# Shaping a nanobody against a Trm112 family protein

Target, a Trm112 family protein from the TACK group: MKYRDLDVLVCPDCKNFPLKVWVIEKERGAGKTFAGRCEKYCAFYGLSNNLAEIDISTCEECQTYEINVGLLLCEECKRWYPILEGIPILFKAVQRNIKVEREFLRKYGDKLPKEVKVEE

Starting nanobody: QVQLVESGGGLVQAGGSLRLSCAASGRTSRIDTVGWFRQAPGKEREFVAAINWSSGSTYYADSVKGRFTISRDNAKNTVYLQMNSLKPEDTAVYYCAARNAWDPTDDPIPYLYWGQGTQVTVSS

Here is the predicted structure of the unmutated complex.
Amino acid sequence: MKYRDLDVLVCPDCKNFPLKVWVIEKERGAGKTFAGRCEKYCAFYGLSNNLAEIDISTCEECQTYEINVGLLLCEECKRWYPILEGIPILFKAVQRNIKVEREFLRKYGDKLPKEVKVEE
Amino acid sequence: QVQLVESGGGLVQAGGSLRLSCAASGRTSRIDTVGWFRQAPGKEREFVAAINWSSGSTYYADSVKGRFTISRDNAKNTVYLQMNSLKPEDTAVYYCAARNAWDPTDDPIPYLYWGQGTQVTVSS
Repeated sequence: MKYRDLDVLVCPDCKNFPLKVWVIEKERGAGKTFAGRCEKYCAFYGLSNNLAEIDISTCEECQTYEINVGLLLCEECKRWYPILEGIPILFKAVQRNIKVEREFLRKYGDKLPKEVKVEE
Repeated sequence: QVQLVESGGGLVQAGGSLRLSCAASGRTSRIDTVGWFRQAPGKEREFVAAINWSSGSTYYADSVKGRFTISRDNAKNTVYLQMNSLKPEDTAVYYCAARNAWDPTDDPIPYLYWGQGTQVTVSS
């Protein structure tokens, strides 16, 4: 998952944009890809405006990262979604696998903000 | 835009204590993380500590864990770094930094806002 993916992701439950990211593991990929500036939300800086003022070389560097493990949060409905093996697990509440979420918290919970350590 | 102003640096003997302050002003409602970095002469800037603004969750570099404490006062828009058991190797310019993302990082590049720095000198 790239930081730029946050420019298009919405909460699967309430459709709120943007989702906030908490990165646990990231690495530089060998990927070349430069897809240009973010249009609505820069997750790297956490900015929703003045994106044209960001130095383009920062966007080039940002797009070299791959987020492997982390968490997405919807600030509107307070639901969170794990990122595992570079994949955001964006299931609606009725489709959630509680075992997967509990295992995620068991494995990574001490690296997460304290407000997330407790599931429903 | 956000402005950060550090204060509280100075000269102290080894084993002593200092408390640094970082006052934030401007559009601070978007700040999620405040961190401290330091840079000694001839060295790269290194991560010291960070605090999540809303939750108060704290993160420390291994070299300062147990000796330094980061805290916040939201009413004053201020973050503090309490430095105890200071060593000569803690001598550096200390920088306050802020980002609008809630996760901490030891990489200085995602920190959008920086103070001008305050000198801490620890004499033996």

The binder's CDR3 loop spans a target strand carrying K20, V21, W22 and V23 and a target loop running from F44 to L47, and also reaches target E61 and Y65. Numbering is sequential along each chain, with no antibody scheme. All structures and binding effects here are computed, not measured.

## N100I/I109L

Binder N100 rests on target G46, and I109 on target F44 and E61. What happens when they become isoleucine and leucine?

The mutant scores far below the starting design. It has no reliable placement on the target, so contacts cannot say which mutation is responsible.

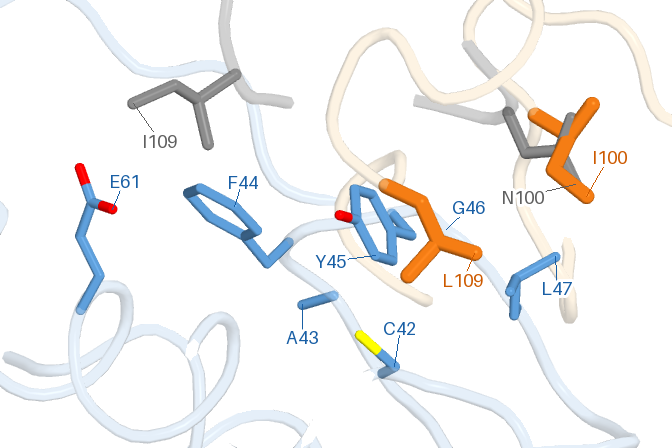
N100I/I109L overlaid on the earlier pose near target F44, G46 and E61, with old side chains gray, new ones orange and target residues blue. Here and below, any dashes link polar atoms that lie close in one sampled model; the text follows the consensus of the predictions, so the two can differ.

## R99W/Y113W

Binder R99 hydrogen-bonds to the backbone of target F44, while binder Y113 has no steady contact. How does tryptophan fare at both?

The pair is expected to hurt badly, and the pose becomes uncertain. Losing arginine's hydrogen bond may contribute.

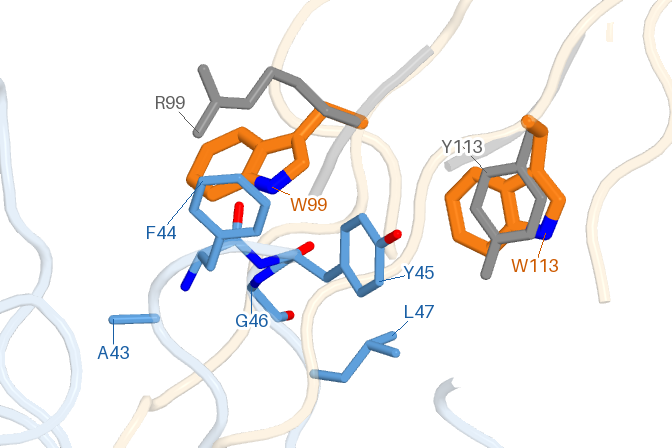
R99W/Y113W overlaid on the earlier pose near target F44 and Y45.

## S55G/P110L

Binder S55 grazes target E115, and P110 lies against target F44. What do glycine and leucine do here?

This mutant scores above the start and becomes the best design so far. L110 keeps the F44 contact, and G55 brushes target K114 and E115. Binder T105 gains a hydrogen bond to target K26, while Y59 leaves target W22. Leucine may fit the aromatic surface better than proline.

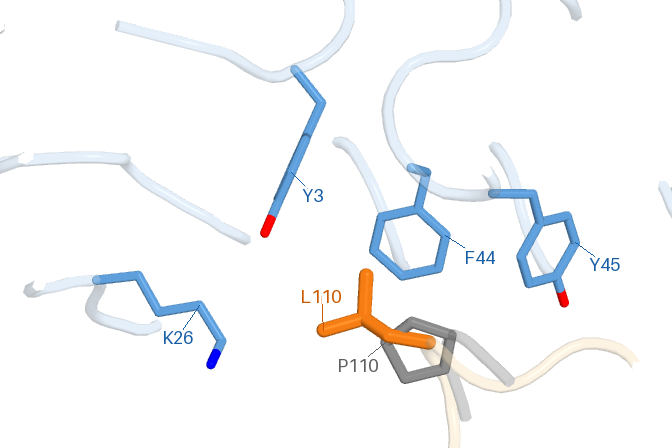
P110L with target Y3, K26, F44 and Y45.

## D32S/N52L/W102I

Binder D32 forms a salt bridge with target K20, and N52 skims target W22. Binder W102 covers target K20 to W22, L71, L73, P113 and E115, and hydrogen-bonds to V21's backbone. What follows from replacing all three?

The set is expected to help and is carried forward. S32 has no steady contact and I102 touches only target K20 to W22, but L52 now meets target W22, P113 and E115. Leucine may take over nonpolar surface that tryptophan vacates.

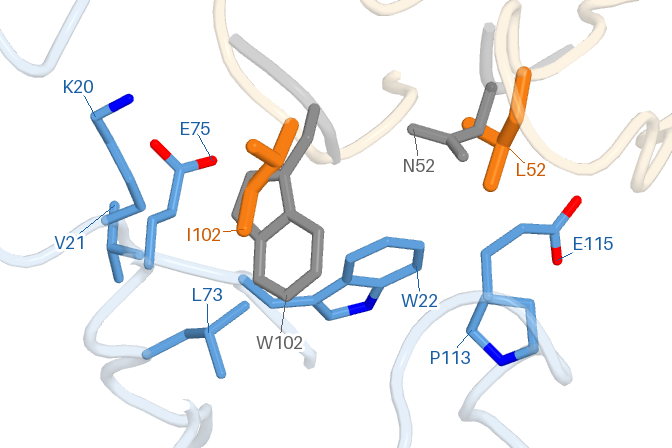
W102I/N52L with target K20, V21, W22, P113 and E115.

## N100P/P104F

Binder N100 sits on target G46, and P104 on target W22. How do proline and phenylalanine compare?

Together they score far below the best design so far. P100 meets target Y45 and L47, and F104 meets target W22 and P113. Binder R30 and R99 gain polar contacts, but L52 loses target W22 and I102 loses target K20 and V21, suggesting disturbed packing along the strand.

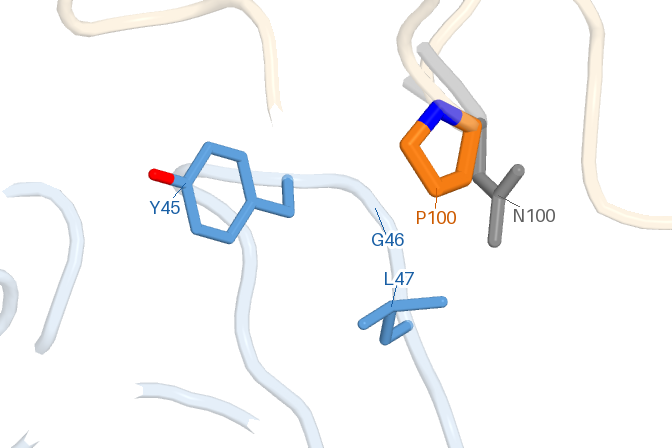
N100P with target Y45, G46 and L47.

## P104F

What if binder P104, which lies on target W22, changes alone?

A large drop follows: the mutant scores far below the best design so far. F104 only grazes W22, and binder I102 loses its contact there. Compact, rigid proline probably holds a loop shape that phenylalanine cannot.

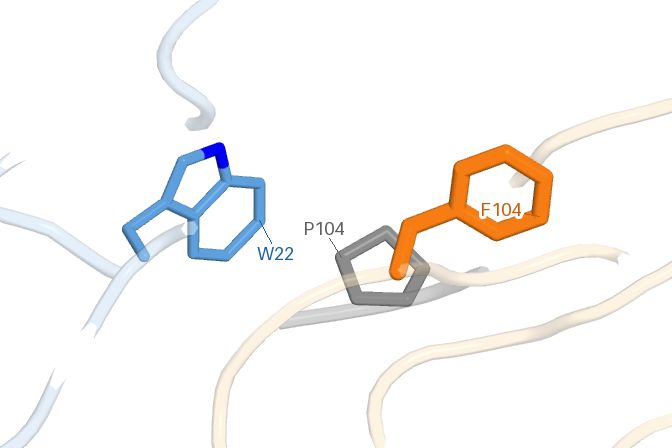
P104F with target W22.

## I109N

Binder I109 leans on target F44 and E61. What does a polar amide do in its place?

Asparagine is expected to help and is kept. It stays against target E61 and hydrogen-bonds to both E61 and Y65, while binder D107 and L110 settle against Y65. An amide probably suits the carboxylate and hydroxyl better than a hydrocarbon does.

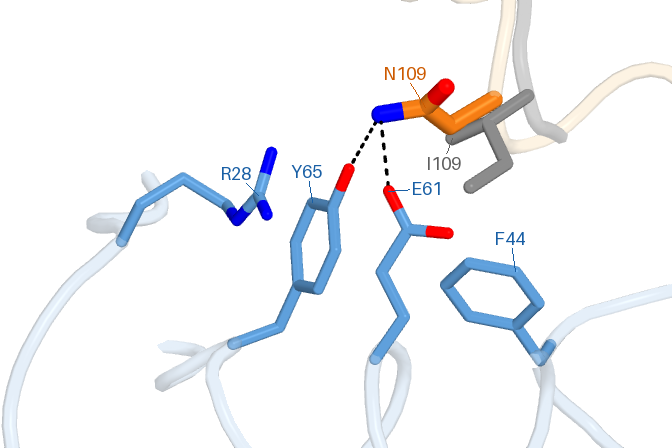
I109N with target F44, E61 and Y65.

## L110Y/L112V

Binder L110 touches target Y3, F44 and Y65, and L112 touches target Y45 and L47. What comes of enlarging one and shortening the other?

The result scores far below the best design so far, without a dependable pose. Valine may fall short of its partners, or tyrosine's hydroxyl may fit poorly.

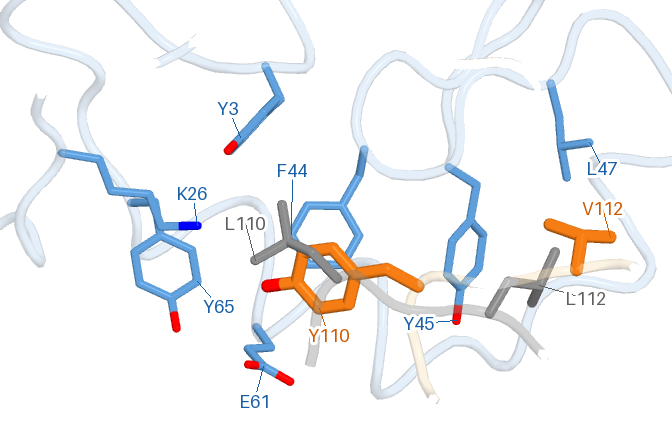
L110Y/L112V with target Y3, F44, Y45, L47 and Y65.

## T33V/N100P

Binder T33 has no steady contact. N100 lies on target G46 and L47 and shares a backbone hydrogen bond with target Y45. How do valine and proline fare?

They score above the best design so far, and both stay. V33 still lacks a steady partner, while P100 lies across target Y45, G46 and L47. Binder R30 gains a hydrogen bond to target N49, and R99 to target F44's backbone. Proline may brace CDR3 here, which suggests that P104F caused the earlier pair's drop.

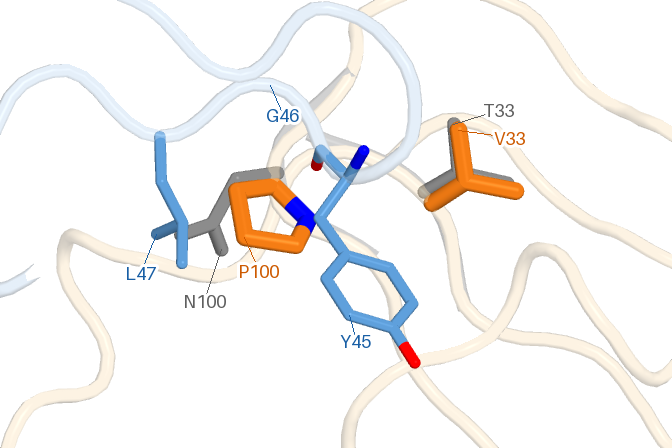
T33V/N100P with target Y45, G46 and L47.

## R27M/P100K

Binder R27 brushes target N50, and P100 covers target Y45 to L47. What do methionine and lysine bring?

They are expected to hurt greatly. M27 makes no steady contact, K100 only skims the target loop, and binder T105 and D107 lose contacts with target K26, D107 also its packing against Y65. Flexible lysine may let CDR3 shift.

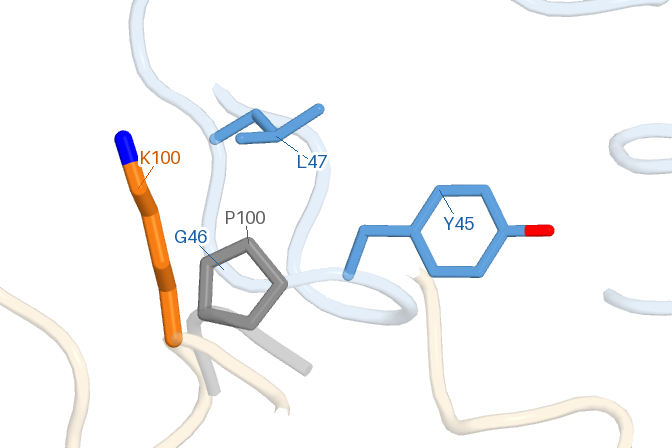
P100K with target Y45, G46 and L47.

## G55I/D103L

Binder G55 lightly touches target E115, while D103 rests on target W22 and hydrogen-bonds to V23's backbone. What if both become hydrophobic?

The mutant scores far below the best design so far and cannot be placed with confidence. One plausible cause is that leucine's side chain cannot make aspartate's hydrogen bond.

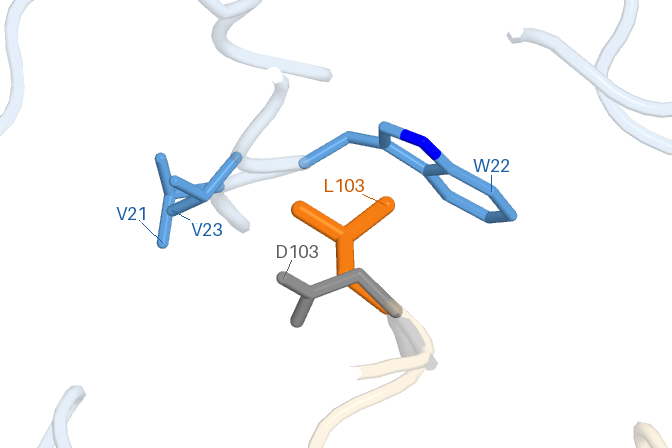
D103L overlaid on the earlier pose near target V21, W22 and V23.

## L52N/L110P

Binder L52 contacts target W22 and P113, and L110 contacts target Y3, F44 and Y65. What does restoring the starting residues do?

Reverting is expected to hurt severely. N52 hardly reaches W22, and P110 keeps only F44. Binder D107 loses packing against target K26 and Y65, and N109 its bond to Y65. The leucines' nonpolar reach likely matters, though their shares are unresolved.

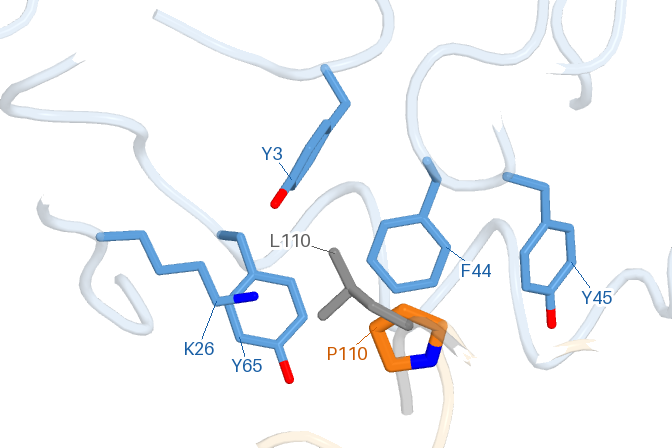
L110P with target Y3, F44 and Y65.

## G55K/P100V/D107S

Binder G55 grazes target E115, P100 covers target Y45 to L47, and D107 lies against target K26 and Y65, hydrogen-bonding to the latter. How does this triple mutant do?

It scores far below the best design so far. With no trustworthy pose, contacts offer no explanation.

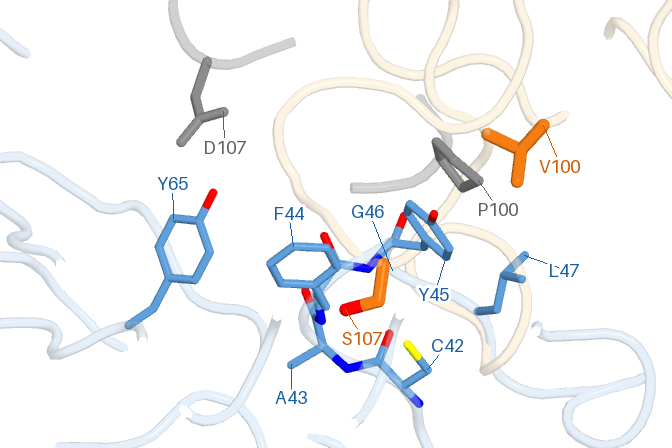
P100V/D107S overlaid on the earlier pose near target Y45, G46, L47 and Y65.

## R30Q/L110F

Binder R30 hydrogen-bonds to target N49, and L110 sits among target Y3, F44 and Y65. What changes with glutamine and phenylalanine?

The mutant scores about level with the best design so far and is not kept. Q30 just brushes target L47. F110 retains leucine's partners and adds target K26, but binder T105 and D107 lose contacts there, and D107 nears the like charge of target E61. Gains and losses may cancel.

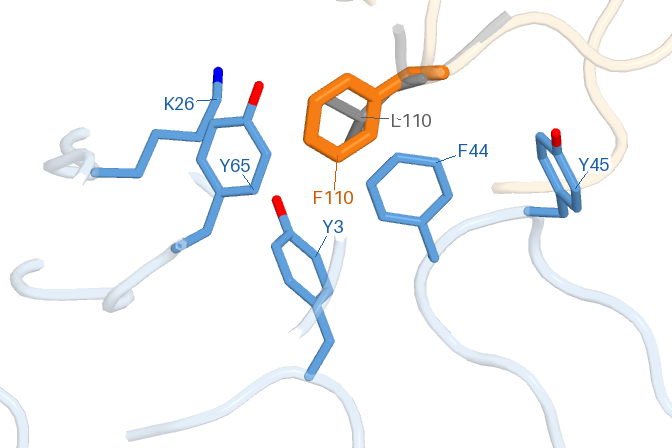
L110F with target Y3, K26, F44 and Y65.

## A101N/N109V/Y111I

Binder A101 shares a backbone hydrogen bond with target Y45, which binder Y111 grazes, and N109 hydrogen-bonds to target E61 and Y65. What is the effect of changing them together?

The combination is expected to hurt substantially, and no clear pose emerges. Valine cannot supply N109's side-chain hydrogen bonds, which may be part of the cost.

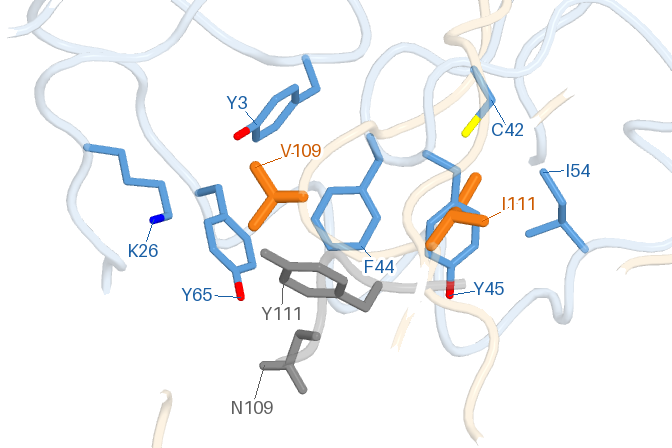
N109V/Y111I overlaid on the earlier pose near target F44, Y45 and Y65.

## P100N/D103P

Binder P100 rests on target Y45 to L47, while D103 touches target W22 and bonds to V23's backbone. What if the proline moves from 100 to 103?

This mutant scores far below the best design so far, with its placement uncertain. It may weaken the hold on both target loop and strand.

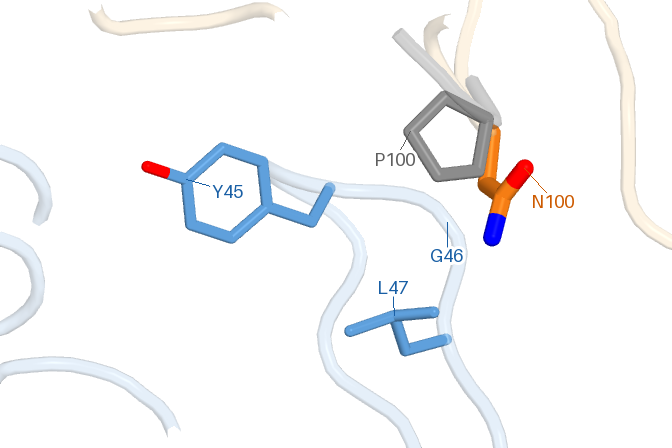
P100N overlaid on the earlier pose near target Y45, G46 and L47.

## D32S/T33V/N52L/S55G/N100P/W102I/I109N/P110L

The best design overall carries these mutations, scores far above the start and has a confidently predicted interface.

Its sequence: QVQLVESGGGLVQAGGSLRLSCAASGRTSRISVVGWFRQAPGKEREFVAAILWSGGSTYYADSVKGRFTISRDNAKNTVYLQMNSLKPEDTAVYYCAARPAIDPTDDPNLYLYWGQGTQVTVSS

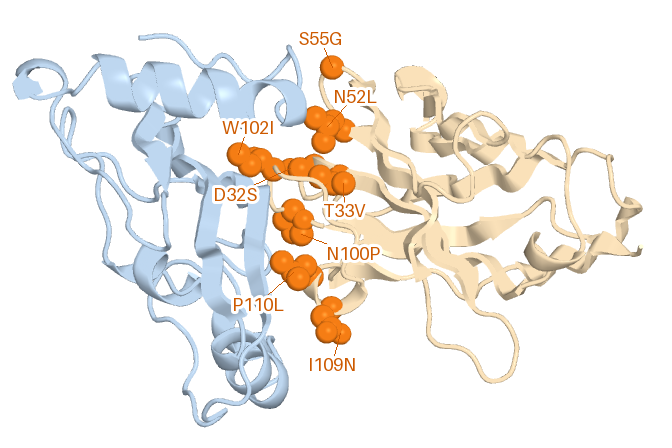
The final complex, with the target pale blue, the binder pale orange and side chains that differ from the start as orange spheres.

The predictions favor a binder that covers the target's aromatic patches and pairs the polar groups beside them. Around target W22, that means aliphatic side chains at binder 52 and 102, proline at 104, and aspartate at 103 to bond with V23's backbone. Along target F44 to L47, they favor proline at binder 100 and leucine at 110 and 112, with phenylalanine apparently tolerated at 110. Near target K26, E61 and Y65, they favor hydrogen-bonding residues at binder 105, 107 and 109.

Only I109N and P104F are tested alone, so the other preferences are inferred from combinations and contacts. The predictions argue against phenylalanine at 104, giving up proline at 100, and replacing the hydrogen-bonding side chains at 99, 103 or 109 with hydrophobic ones.